Substitutions in a minibinder against an EthD family reductase

The target is an EthD family reductase from Actinomycetes, or possibly one domain of it: MIKLVGVVRRRPEMTPEEFYRVWRSDVATLAVRLPGLRGYRQNHAVQGSRAWPWDGAAELWFDDVAAQKAAFASSEAAALAALEADLFAEVQWFLATEHVVMPLPDPPTEGTR

The starting design is a 63-residue minibinder: SKKMSKREKYEYIYKILVPIINKNSKDLSADDLLEIAKAYLSKYLGKDYADFLIRRLKMILYP

The site centers on an alanine-rich helical stretch of the target, running from F72 to D86, with R11 and the strand residues L4, V91 and W93 nearby. The binder meets it mainly through its first and third helices. Every structure and binding effect described here comes from computation, with nothing measured.

The first design combines R7M and R56G and is predicted to be strongly affinity-reducing. In the starting design, R7 rests on the target's A82, while R56 lies against its F72 and A81 and forms a salt bridge with its E84. The variant has no reliable pose. Glycine removes a side chain and tends to weaken helices, but either substitution could be responsible.

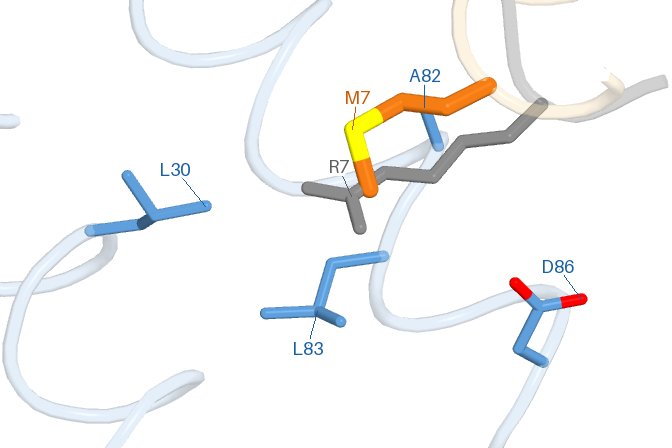
R7M near target L30, A82, L83 and D86, with the old side chain gray, the new one orange and target residues blue. These views use one predicted model apiece and draw its polar contacts as dashes; only those that persist from model to model count as bonds in the text.

As far as predicted binding goes, V18E is highly detrimental. V18 sits in the first helix against the target's A73, and with glutamate the model cannot place the binder confidently. A charge is probably ill suited to packing against alanine's methyl group.

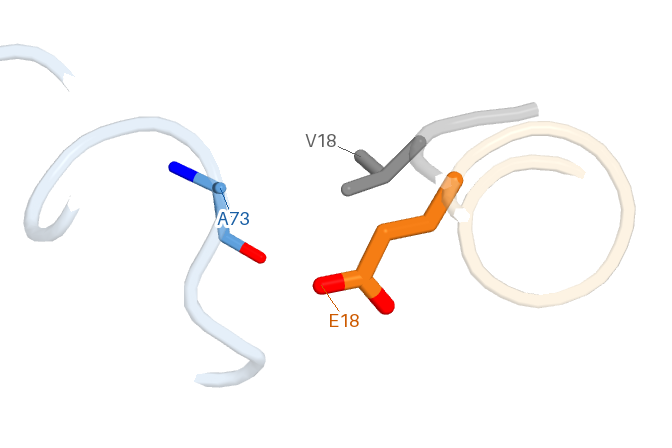
V18E beside target A73.

The Y10F variant's predicted binding far outperforms the starting design's, making it the running best. Both rings lie on the target's A81, A82 and A85, so the contacts alone do not explain the gain. The substitution removes only a hydroxyl, which may be costly to shield from water on this nonpolar patch.

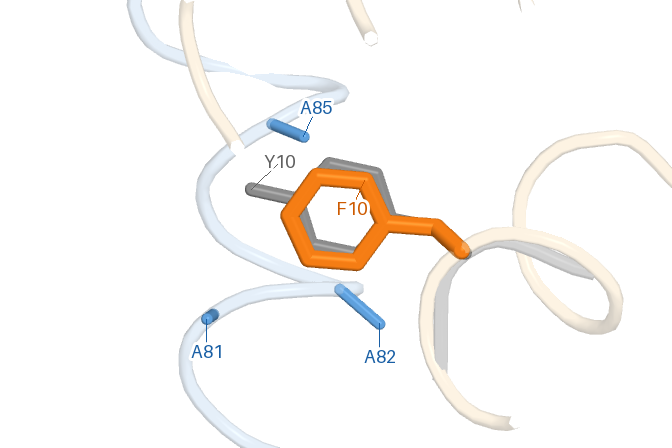
Y10F with target A81, A82 and A85.

Following K15I, the complex is predicted to be much less stable. K15 lies along the target's S75 and A78, whereas the isoleucine variant yields no trustworthy pose. Lysine can pack with its flexible stem while keeping its charge in water, something a short, branched side chain cannot imitate.

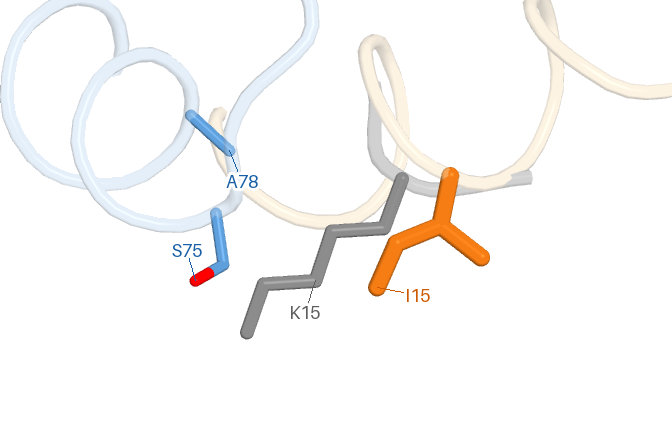
K15I, overlaid on the earlier design's pose, with target S75 and A78.

The pair E11R and Y62N is classed as affinity-reducing by the prediction. At binder position 11, arginine trades the target's A78 for A82 and keeps A79. N62 hydrogen-bonds to the target's K69, which tyrosine only grazed, and the binder's R7 gains a salt bridge with target D86. Added polar contacts therefore do not guarantee improvement, though the loss cannot be assigned to either substitution.

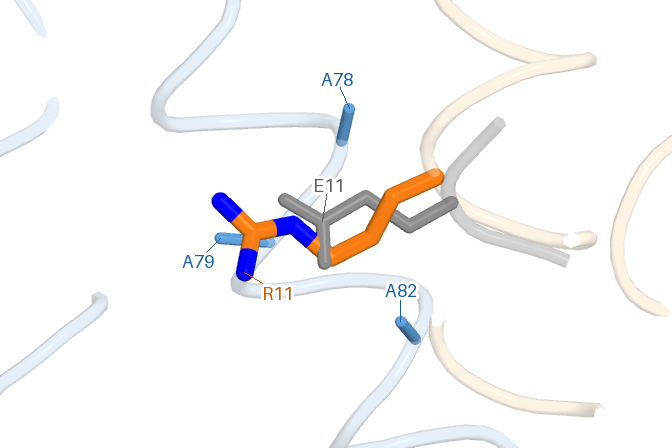
E11R with target A78, A79 and A82.

For binding the target, D48H is predicted to be beneficial, and it joins Y10F in the running best. In the third helix, D48 scarcely reaches the target's R11. Histidine packs against R11 and A89 and hydrogen-bonds to the backbone of A85. The binder's Y49 also gains a hydrogen bond to target R11, and its R7 a salt bridge with target D86. The polar ring seems to fit this edge better than aspartate, despite aspartate's attraction to arginine.

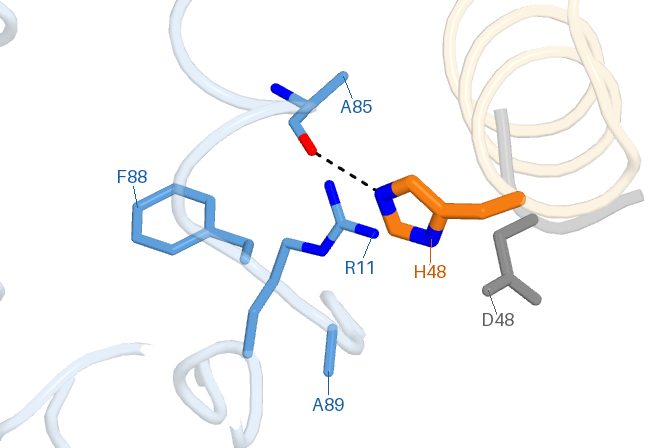
D48H with target R11, A85, F88 and A89.

The Y14W variant falls far short of the running best in predicted binding. Y14 hydrogen-bonds to the backbone of the target's F72 and packs on its A77, A78 and A81. Tryptophan keeps only A78, suggesting that the larger ring cannot settle where tyrosine does.

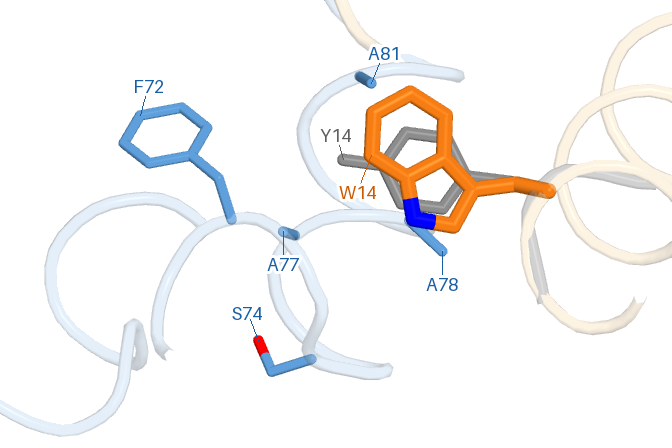
Y14W with target F72, S74, A77, A78 and A81.

With V18L, the modelled complex is less stable. Leucine still touches the target's A73, but the binder's R7 loses its salt bridge with target D86. The longer side chain may nudge the first helix out of position.

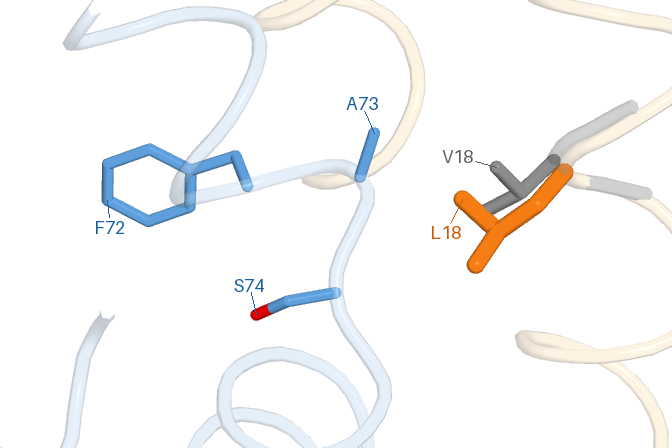
V18L with target F72, A73 and S74.

M59L is predicted to be affinity-neutral and is not carried forward. Leucine preserves methionine's packing on the target's L4, F72 and W93, and its backbone makes a hydrogen bond to Q68 that the running best lacks. This hydrophobic cluster appears to accept either side chain.

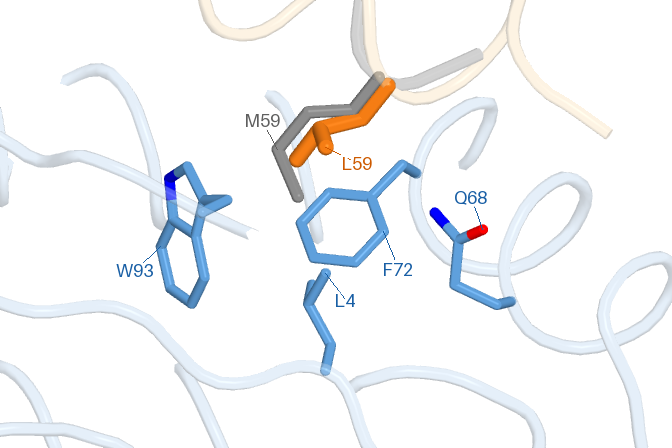
M59L with target L4, Q68, F72 and W93.

As far as predicted binding goes, R56N together with M59L is also neutral, so the running best stays. L59 behaves as it does alone. N56 keeps the target's A81 but gives up F72 and the salt bridge with E84. Since M59L alone changes little, that salt bridge looks dispensable, at least alongside leucine.

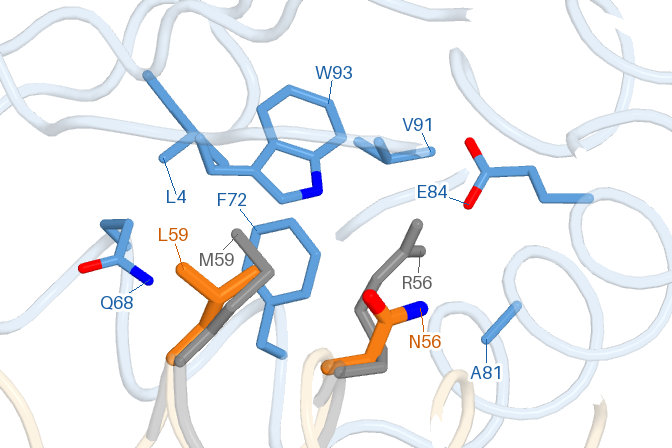
M59L and R56N with target L4, Q68, F72, A81, E84, V91 and W93.

A variant with Y14F and R56V is predicted to underperform the running best. F14 retains the alanine packing but cannot hydrogen-bond to the target's F72 backbone, and V56 touches only A81. The binder's R55 gains packing and a backbone hydrogen bond at target V91, while its M59 loses target L4. Because asparagine sheds the same contacts at position 56 without evident cost, the missing hydroxyl is a reasonable suspect. However, valine also suits helices poorly, and neither substitution is isolated.

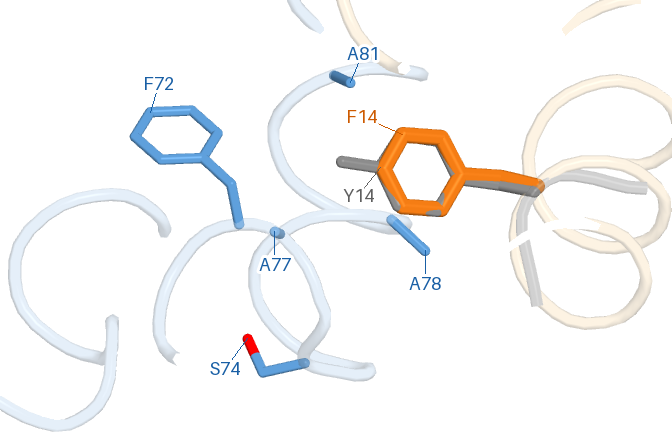
Y14F with target F72, S74, A77, A78 and A81.

Following F10A and H48A, the complex is expected to be less stable. A10 reaches the target's A82 but no longer A81 or A85. A48 loses histidine's packing and hydrogen bond, only brushing target R11, and the binder's Y49 loses its bond to that arginine. Both truncations leave target surface uncovered, and both may contribute.

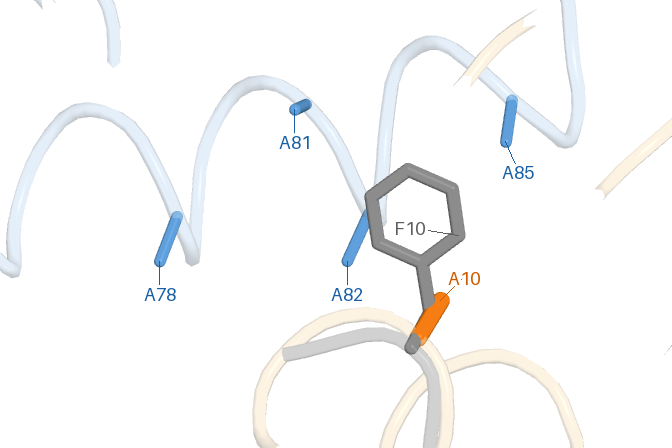
F10A with target A78, A81, A82 and A85.

F10W comes out as strongly affinity-reducing in the prediction. Tryptophan holds the target's A81 and A82 but loses A85, and the binder's neighboring Y14 loses target A81. Taken with tyrosine and alanine, this suggests that position 10 suits a nonpolar ring no larger than phenylalanine's.

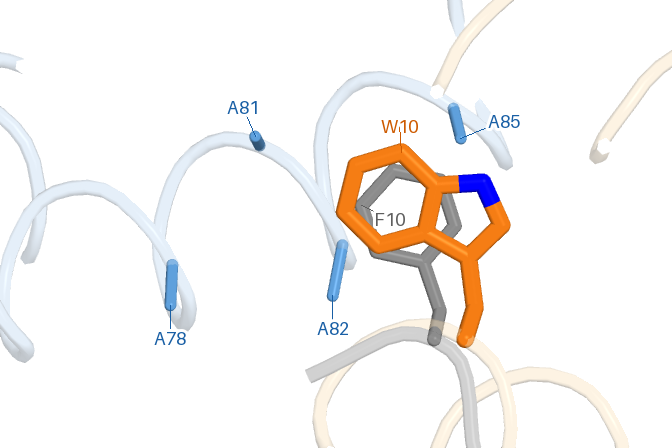
F10W with target A78, A81, A82 and A85.

For predicted binding, Y14N with Y62F is highly detrimental, and no dependable pose emerges. Y62 only skims the target's K69, whereas Y14 supplies both alanine packing and the bond to the target's F72 backbone. Asparagine lacks tyrosine's ring and reach, making Y14N the likelier cause, although the pair does not establish this.

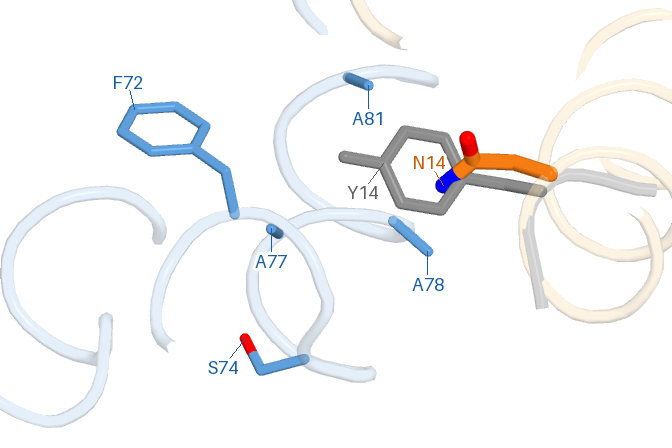
Y14N with target F72, S74, A77, A78 and A81.

The variant with E11I and V18A is predicted to outperform the running best, and both substitutions are carried forward. Isoleucine replaces a charge on the target's A78 and A79 and extends the packing to A82. A18 keeps the target's A73, which the binder's N22 now touches too. Better nonpolar coverage and a closer approach could each help, and their shares cannot be separated.

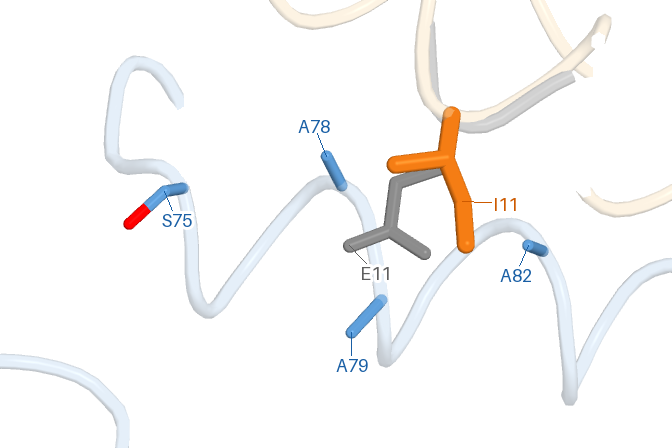
E11I with target S75, A78, A79 and A82.

After R7F, the predicted complex is far less stable. In the running best, R7 packs on the target's L83, and with phenylalanine the binder finds no convincing placement. That modest contact does not explain so large a loss. Arginine's charge or flexibility may matter, which would also fit the earlier result with methionine.

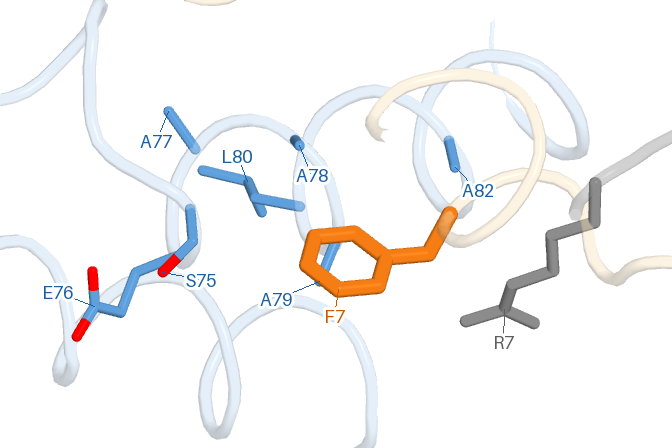
R7F, overlaid on the earlier design's pose, with target S75, A78, A79 and A82.

I11L combined with K15G is predicted to be strongly affinity-reducing, again without a reliable pose. In the running best, I11 covers the target's A78, A79 and A82, and K15 its S75 and A78. Glycine removes the latter packing and may loosen the helix. The earlier K15I result also points toward position 15, though leucine's different shape could contribute.

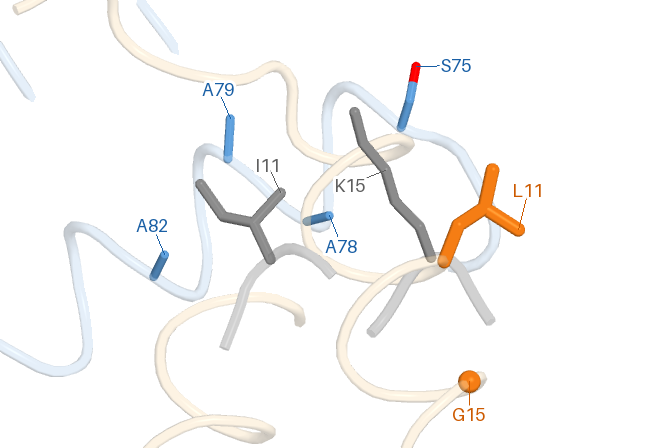
I11L and K15G, overlaid on the earlier design's pose, with target S75, A78, A79 and A82.

The best design overall carries Y10F, E11I, V18A and D48H. It has a confidently modelled interface and is predicted to bind far better than the starting design: SKKMSKREKFIYIYKILAPIINKNSKDLSADDLLEIAKAYLSKYLGKHYADFLIRRLKMILYP

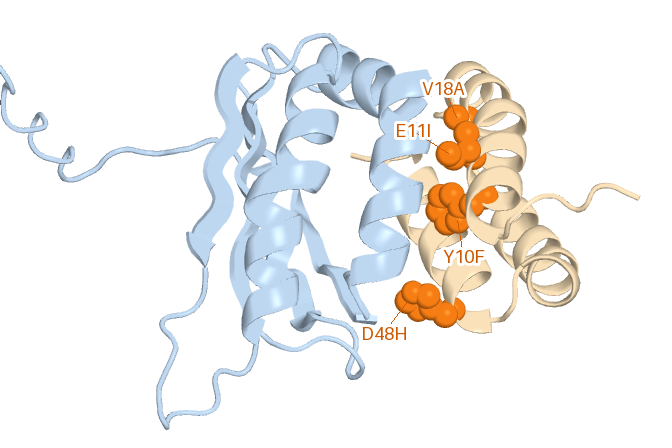
The final complex, with the target pale blue, the binder pale orange and side chains that differ from the start as orange spheres.

The predictions favor a binder whose first helix closely covers the target's alanines. That means phenylalanine at position 10, tyrosine at 14 to reach the target's F72 backbone, and isoleucine at 11 paired with alanine at 18. They also favor keeping the long, flexible, positively charged R7 and K15.

On the third helix, they favor histidine at 48 near the target's R11 and A85, and methionine or leucine at 59 against its L4, F72 and W93. Position 56 tolerates asparagine, at least with L59. The binder's Y49 hydrogen-bonds to target R11 and D86, and its F52, I60 and P63 add nonpolar packing, but these are never varied, so their preferences are unknown.

The predictions argue against tryptophan at 10 or 14, glutamate or leucine at 18, phenylalanine at 7 and isoleucine at 15. Glycine in the contacting helices is suspect too, although it appears only alongside other substitutions. Overall, a close fit to this alanine-rich surface seems to matter more than extra bulk or added salt bridges.